# Substitutions in a nanobody against a Pontixanthobacter DNA repair protein

The target, a DNA repair protein from Pontixanthobacter: MTFLTYLRERLCRGAKEHLLVIFCDRQGRYLEDAEMGWGTSHSIHLNIAQLFRRALSIDAASMVLAHNHPSGSCHPSEDDIEATRKLVSAGSLLGFEIKDHIIVTQKMAYSMRAGGQL

The starting nanobody, with numbering sequential along each chain: QVQLVESGGGLVQAGDSLTLSCAASGRTSSIKAMGWFRQHPGKEREFVASIVWSYGFTYYADSVKGRFTISRDDVKNMVYLQMNSLKPEDTAVYYCAAEYAPGPAYDLDDLDYWGQGTQVTVSS

Backbone model:
Amino acid sequence: MTFLTYLRERLCRGAKEHLLVIFCDRQGRYLEDAEMGWGTSHSIHLNIAQLFRRALSIDAASMVLAHNHPSGSCHPSEDDIEATRKLVSAGSLLGFEIKDHIIVTQKMAYSMRAGGQL
Amino acid sequence: QVQLVESGGGLVQAGDSLTLSCAASGRTSSIKAMGWFRQHPGKEREFVASIVWSYGFTYYADSVKGRFTISRDDVKNMVYLQMNSLKPEDTAVYYCAAEYAPGPAYDLDDLDYWGQGTQVTVSS
């Protein structure tokens, strides 16, 4: 489908993991997207601050995260889940919703919300 | 497993507005997203707009941003495409599409469902 195919086109480029963040308004309408780093667990804290600075500057109310797995497995790692839950907790304190975190590969996508990790 | 039925197409003049509807029936609880595509005469289908079912995220092709709005009615399992400021270039068969996945994983190349299409013709 177009949304998930769009994510594949944006993220499944070469051998590296990329993070795309899609910012939405209070009605769920697309505002903008940004590619950001998806690093080790300790680098996610720096990315959290940058995510919320960007969200506030454009008056976003929610975001959807997506990243790729070059391995071809769309299942989230324990680090993916932990980093996502920290972001959800921070968003909750700020009144900001993390709607989903989606993992894409060339063939498959996985929704952490549908899978119960959120 | 899912059926999609479009309605609301027709002949209009440039500058007019038109609302397309898509009714989903069957096993609709496994629909993850719905959207609209269009096919100009002699061309391949192109993306118009989509809405992600579970969290309401919307996305639009550049050619329709600001003129078209996708929306949904969760109770009726309906998706709408409000088309404003129509141009002759918008003339096409419009197809409703749904991404269907029974679990949290989605096959990006499978499980797409399509309606039969509704004609929109915009005269100058």
């Amino acid at each position: 489908m177009t949304f998930l195919t769009y994510l594949r086109e944006r993220l499944c480029r070469g051998a590296k993991e990329h993070l795309l963040v899609i910012f939405c308004d209070r009605q769920g309408r697309y505002l903008e997207d940004a590619e950001m780093g998806w690093g080790t667990s300790h680098s996610i804290h720096l990315n959290i601050a940058q995510l919320f600075r960007r969200a506030l500057s454009i008056d976003a109310a929610s975001m959807v995260l997506a990243h790729n797995h070059p391995s071809g497995s769309c299942h989230p790692s324990e680090d993916d889940i932990e980093a996502t839950r920290k972001l959800v907790s921070a968003g909750s304190l700020l009144g900001f919703e993390i709607k989903d975190h989606i993992i894409v590969t060339q063939k498959m996508a996985y929704s952490m919300r549908a899978g119960g990790q959120l | 497993q899912v059926q999609l039925v479009e309605s609301g197409g027709g002949l209009v003049q440039a500058g007019d507005s038109l609302t397309l509807s898509c009714a989903a029936s069957g096993r609709t609880s496994s629909i993850k997203a719905m959207g609209w595509f269009r096919q100009h005469p002699g061309k391949e289908r192109e993306f118009v707009a989509s809405i992600v079912w579970s969290y309401g995220f919307t996305y639009y092709a550049d050619s329709v941003k600001g003129r078209f709005t996708i929306s949904r009615d969760d109770v009726k399992n309906m998706v709408y495409l409000q088309m404003n400021s129509l141009k002759p270039e918008d003339t096409a068969v419009y197809y409703c599409a749904a991404e269907y996945a029974p679990g949290p994983a989605y096959d990006l190349d499978d499980l797409d469902y399509w309606g039969q299409g509704t004609q929109v013709t915009v005269s100058s």

All structures and outcomes here are computed predictions, not laboratory measurements.

## p.Thr58Ile + p.Leu108Ser

What happens when CDR3 trades a leucine for a small polar residue? Binder Leu108 packs against target Leu4, Arg8 and Lys107 through Ala109, while Thr58 in CDR2 makes a backbone hydrogen bond with target Gly28.

Result: Predicted binding is about the same, so the starting design remains the current lead. Ile58 keeps the backbone bond, but Ser108 only grazes the target. The contacts do not explain why that loss is tolerated.

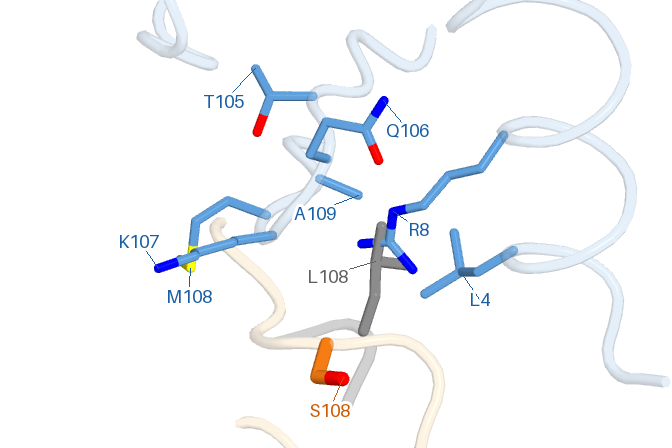
Binder p.Leu108Ser near target Leu4, Arg8 and Lys107, with the old side chain gray, the new one orange and target residues blue. These views use one predicted model apiece and draw its polar contacts as dashes; a bond that most other predictions lack is treated as absent in the text.

## p.Val52Ile + p.Glu99Leu + p.Pro104Ile

How does a more hydrophobic trio fare? Binder Val52 touches target Phe3, and Glu99 touches Met1 and Leu4. Pro104 rests on target Tyr110, Ala114 and Gly115, bonding backbone to backbone with Ser111.

Result: This mutant is predicted to bind far worse and has no reliable pose. Losing proline's rigidity may unsettle CDR3, though any of the three could be responsible.

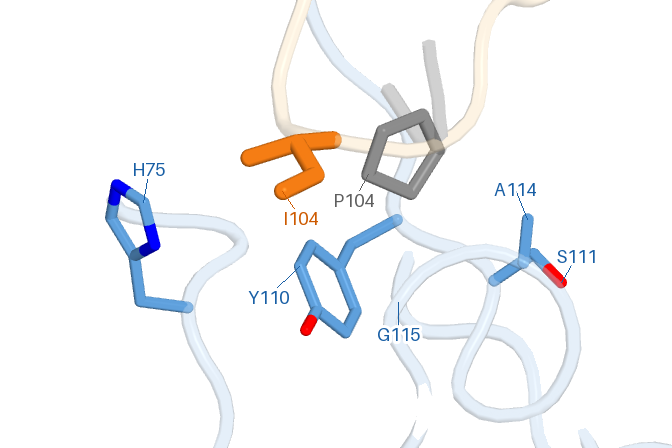
Binder p.Pro104Ile beside target Tyr110, Ser111, Ala114 and Gly115.

## p.Ala97Leu + p.Glu99Arg + p.Pro104Ile

What if the proline substitution has different partners? Binder Ala97 has no stable contact, Glu99 meets the target's N-terminus, and Pro104 sits against target Tyr110.

Result: The nanobody is again predicted to bind far worse, with its placement uncertain. The shared isoleucine at 104 is a suspect, but is not isolated.

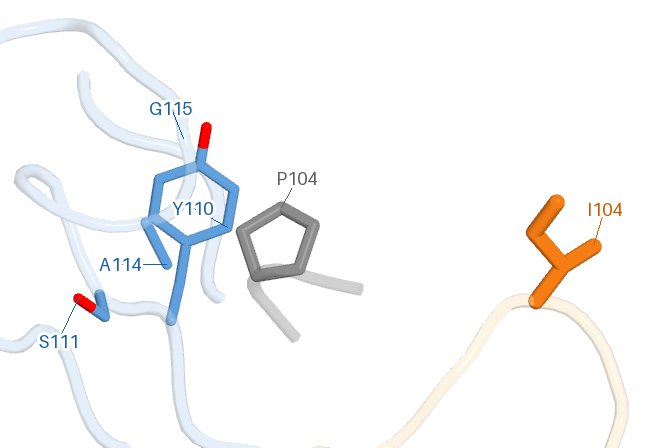
Binder p.Pro104Ile laid onto the current lead's pose, near target Tyr110 and Ser111.

## p.Tyr55Gln + p.Leu108Phe

Can one loop give up a ring while another gains one? Binder Tyr55 packs on target Lys99 and Asp100, with a backbone hydrogen bond to Lys99. Leu108 lies against target Leu4 and Arg8.

Result: The pair is predicted to bind worse, and no dependable pose emerges. Glutamine may offer too little packing surface, or phenylalanine may fit poorly.

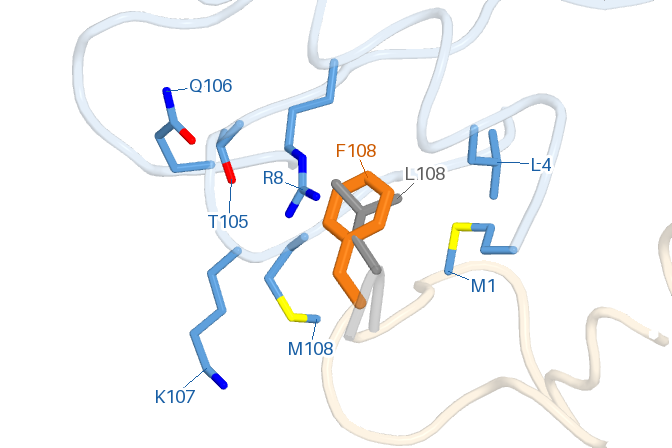
Binder p.Leu108Phe near target Leu4, Arg8 and Met108.

## p.Tyr55Arg + p.Phe57Leu

What does replacing two CDR2 aromatics do? Binder Tyr55 adjoins target Lys99 and Asp100, and Phe57 covers target Phe3, Ile22, Cys24 and Tyr30.

Result: This mutant is predicted to bind worse, without a settled pose. Arginine could pair with target Asp100, but nearby Lys99 and Arg113 may repel it.

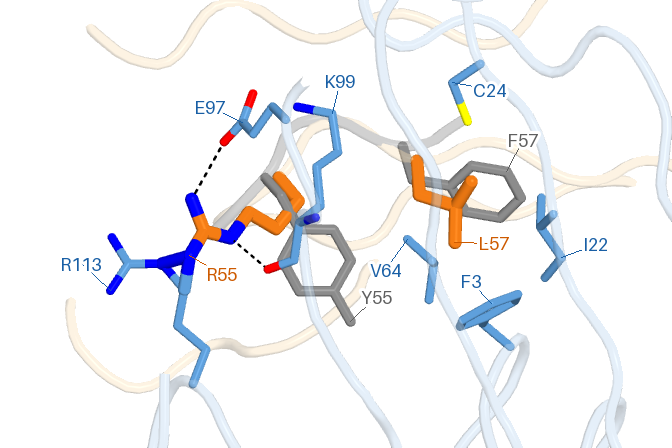
Binder p.Tyr55Arg + p.Phe57Leu near target Phe3, Cys24, Lys99 and Arg113.

## p.Lys32Asn + p.Ser54Ala + p.Ala105Gln

Do peripheral positions matter? Binder Lys32 in CDR1 brushes target Ala114, Ser54 has no lasting contact, and Ala105 skims target Cys74 and Met108 through Tyr110.

Result: The trio is predicted to bind better and becomes the current lead. Gln105 packs on target Cys74 and Met108, Asn32 and Ala54 graze Arg113, and binder Tyr55 gains contact with Phe3. Glutamine's reach may help, as may removing a positive charge near target Arg113.

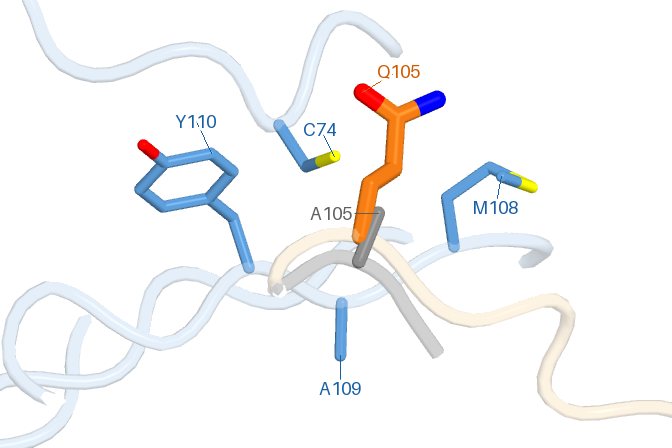
Binder p.Ala105Gln beside target Cys74 and Met108.

## p.Asn32Tyr + p.Glu99Ala

How do a larger residue at 32 and a smaller one at 99 combine? Binder Asn32 lightly touches target Phe3, Leu4 and Arg113. Glu99 now hydrogen bonds to target Thr2 and the backbone of Phe3 and Leu4.

Result: They are predicted to bind far worse, and the pose is unresolved. Glutamate suits the exposed backbone NH groups at a helix's start, which alanine cannot cap. Crowding by tyrosine is another possible cause.

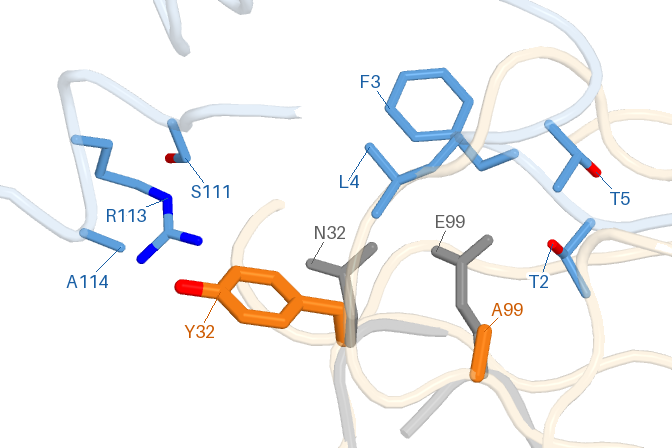
Binder p.Asn32Tyr + p.Glu99Ala laid onto the current lead's pose, near target Thr2, Phe3, Leu4 and Arg113.

## p.Val52Ile + p.Tyr55Asp

Does an acid suit position 55? Binder Tyr55 now contacts target Phe3, Val64, Lys99, Asp100 and Arg113, while Val52 also touches Phe3.

Result: The mutant is predicted to bind far worse and cannot be placed reliably. Aspartate removes the ring and may be repelled by target Asp100, although Ile52 could share the blame.

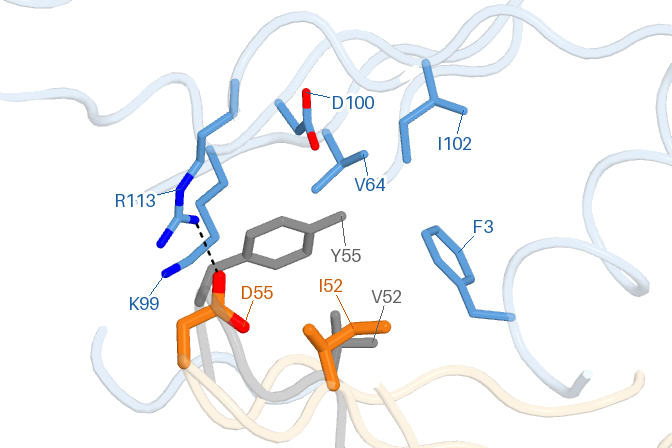
Binder p.Val52Ile + p.Tyr55Asp near target Phe3, Asp100 and Arg113.

## p.Phe57Leu + p.Tyr106Ile

Can branched side chains stand in for two rings? Binder Phe57 contacts target Phe3, Ile22, Cys24 and Tyr30. Tyr106 packs on target Leu4, Ala109 and Ser111, with a backbone bond to Ala109.

Result: This pair is predicted to bind better and takes over as the current lead. Leu57 keeps all four partners, and Ile106 drops only Ser111, though binder Tyr55 loses target Phe3. The contacts offer no clear reason for the gain, but Leu57's presence here points toward Arg55 in the earlier setback.

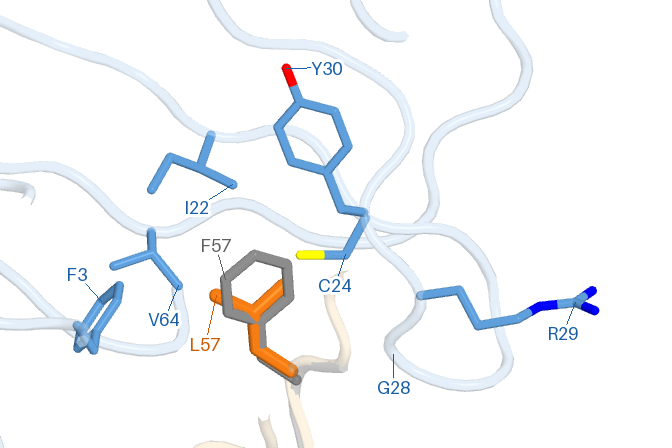
Binder p.Phe57Leu among target Phe3, Ile22, Cys24 and Tyr30.

## p.Leu57Arg + p.Asp107Phe

What about adding a charge in CDR2 and removing one in CDR3? Binder Leu57 occupies the hydrophobic patch around target Cys24, and Asp107 leans on target Met108.

Result: The combination is predicted to bind far worse, with no trustworthy pose. Burying arginine in that patch is probably costly, but Phe107's part is unknown.

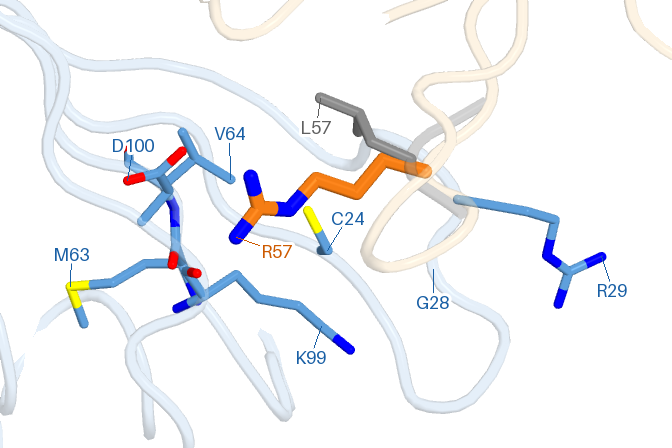
Binder p.Leu57Arg laid onto the current lead's pose, near target Cys24, Val64 and Lys99.

## p.Glu99Arg + p.Asp112Met

What follows from replacing two CDR3 acids? Binder Glu99 and Asp112 both hydrogen bond to target Thr2, and Glu99 also bonds to the backbone of Phe3 and Leu4.

Result: Predicted binding is essentially unchanged, and the current lead stays. Those bonds vanish, Arg99 packs on target Leu4, and binder Val52 and Leu57 lose contacts. Framework Phe37 and Phe47 gain packing on the target's N-terminus, which may compensate.

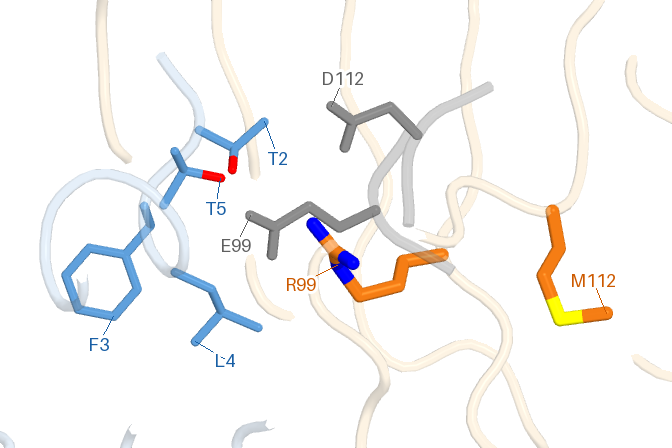
Binder p.Glu99Arg + p.Asp112Met beside target Thr2 through Thr5.

## p.Ala33Trp + p.Gly56Asn

Is there room to enlarge two small residues? Binder Ala33 in CDR1 has no consistent contact, and Gly56 only brushes target Gln27 and Gly28.

Result: The mutant is predicted to bind better and is the new current lead. Trp33 packs on target Thr2 and Phe3, plausibly filling unused space, while Asn56 stays peripheral. Binder Tyr55 regains target Phe3 and hydrogen bonds to Asp100, as Leu57 loses Phe3 and Ile22.

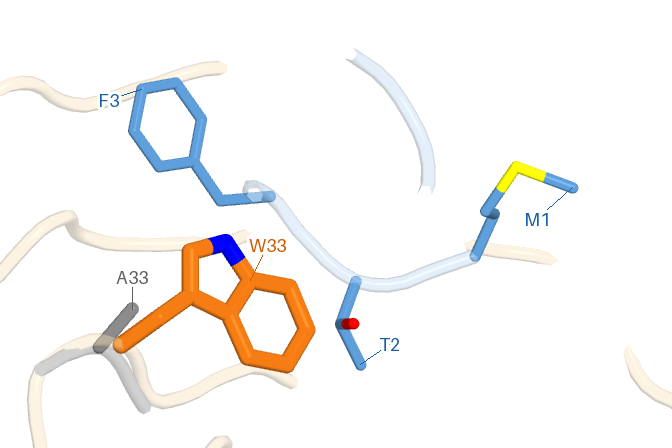
Binder p.Ala33Trp beside target Met1, Thr2 and Phe3.

## p.Tyr55Asp + p.Thr58Trp + p.Pro104His

How does aspartate at 55 fare alongside two new rings? Binder Tyr55 spans target Phe3, Val64, Lys99 and Asp100. Thr58 makes backbone bonds with target Gly28 and Tyr30, and Pro104 with Ser111.

Result: This trio is predicted to bind far worse. His104 keeps proline's contacts, and Trp58 keeps its bonds and adds packing on target Arg29. Asp55 forms a salt bridge with target Arg113, but loses Phe3 and Val64 and sits near the like-charged Asp100, probably a poor trade.

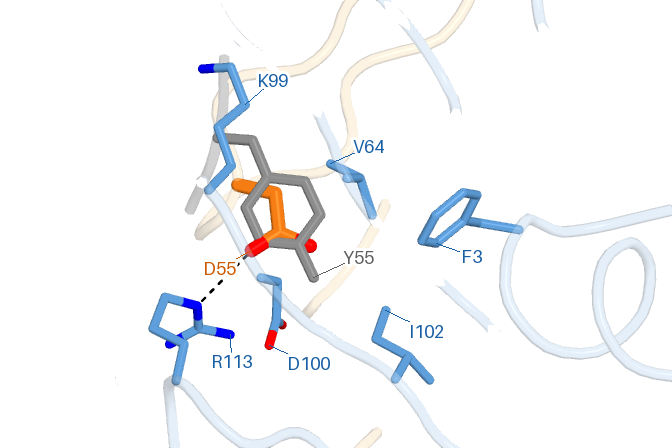
Binder p.Tyr55Asp near target Lys99, Asp100 and Arg113.

## p.Tyr55Lys + p.Pro104Leu

What about lysine at 55 and leucine at 104? Binder Tyr55 hydrogen bonds to target Asp100, and Pro104 nestles against target Tyr110, Ala114 and Gly115.

Result: The pair is predicted to bind far worse, leaving the pose in doubt. With neither charge faring well at 55, the ring itself may matter, although losing proline could also contribute.

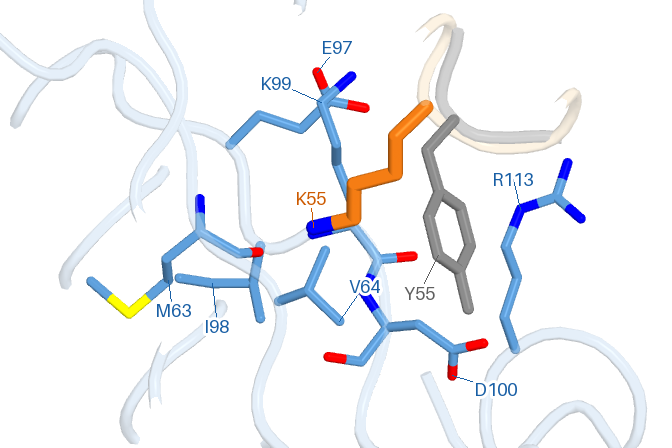
Binder p.Tyr55Lys laid onto the current lead's pose, near target Lys99, Asp100 and Arg113.

## p.Trp33Thr + p.Asn56His

What changes if position 33 shrinks and 56 grows? Binder Trp33 covers target Thr2 and Phe3, while Asn56 skims target Gln27 and Gly28.

Result: This mutant is predicted to bind worse. Thr33 keeps target Phe3 but loses Thr2, although binder Asp112 gains a hydrogen bond there. His56 remains marginal, so reduced packing at 33 is the likelier cause.

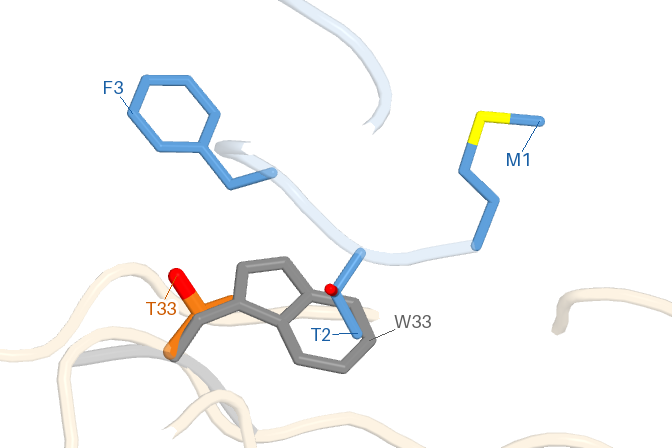
Binder p.Trp33Thr beside target Thr2 and Phe3.

## p.Trp53Phe + p.Asp110Gly

Can residues outside the contact surface make a difference? Neither binder Trp53 in CDR2 nor Asp110 in CDR3 steadily touches the target.

Result: The pair is predicted to bind better and becomes the current lead. Neither new residue makes steady contact. Binder Ala54 gains packing on target Arg113, while Gln105 loses a hydrogen bond to His75 and Ile106 its packing on Ala109. These shifts leave the gain unexplained.

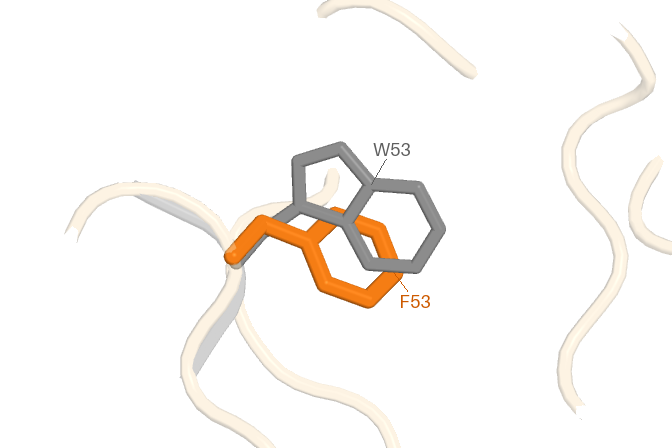
Binder p.Trp53Phe, with no target residue close enough to draw.

## The final design

The best design overall carries p.Lys32Asn + p.Ala33Trp + p.Trp53Phe + p.Ser54Ala + p.Gly56Asn + p.Phe57Leu + p.Ala105Gln + p.Tyr106Ile + p.Asp110Gly. It is predicted to bind far better than the start, with a confidently modelled interface.

Its sequence: QVQLVESGGGLVQAGDSLTLSCAASGRTSSINWMGWFRQHPGKEREFVASIVFAYNLTYYADSVKGRFTISRDDVKNMVYLQMNSLKPEDTAVYYCAAEYAPGPQIDLDGLDYWGQGTQVTVSS

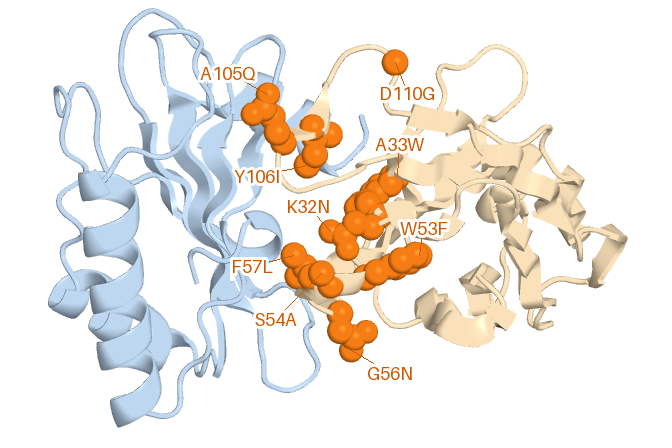
The final complex, with the target pale blue, the binder pale orange and substituted side chains as orange spheres.

## What this target wants from a binder

The predictions favor hydrophobic cover for the target's N-terminus: binder Trp33, Val52 and Tyr55 on Phe3, and Ile106, Leu108 and Leu111 on Leu4. Binder Glu99 caps that helix, though arginine is tolerated alongside Met112, as is serine at 108 alongside Ile58.

In CDR2, they favor tyrosine at 55, which combines ring packing with a hydrogen bond to target Asp100, and a nonpolar residue at 57 against target Cys24 and Tyr30. Backbone bonds from binder position 58 hold target Gly28 and Tyr30.

In CDR3, they favor Pro104 against target Tyr110 and the reach of Gln105 toward Cys74 and Met108. Binder positions 104, 106 and 108 pair through their backbones with target Ser111, Ala109 and Lys107.

The predictions argue against replacing binder Tyr55 or Pro104, putting arginine at 57, shrinking Trp33 or cutting Glu99 to alanine. Each of these comes with other substitutions, so its individual cost remains an inference.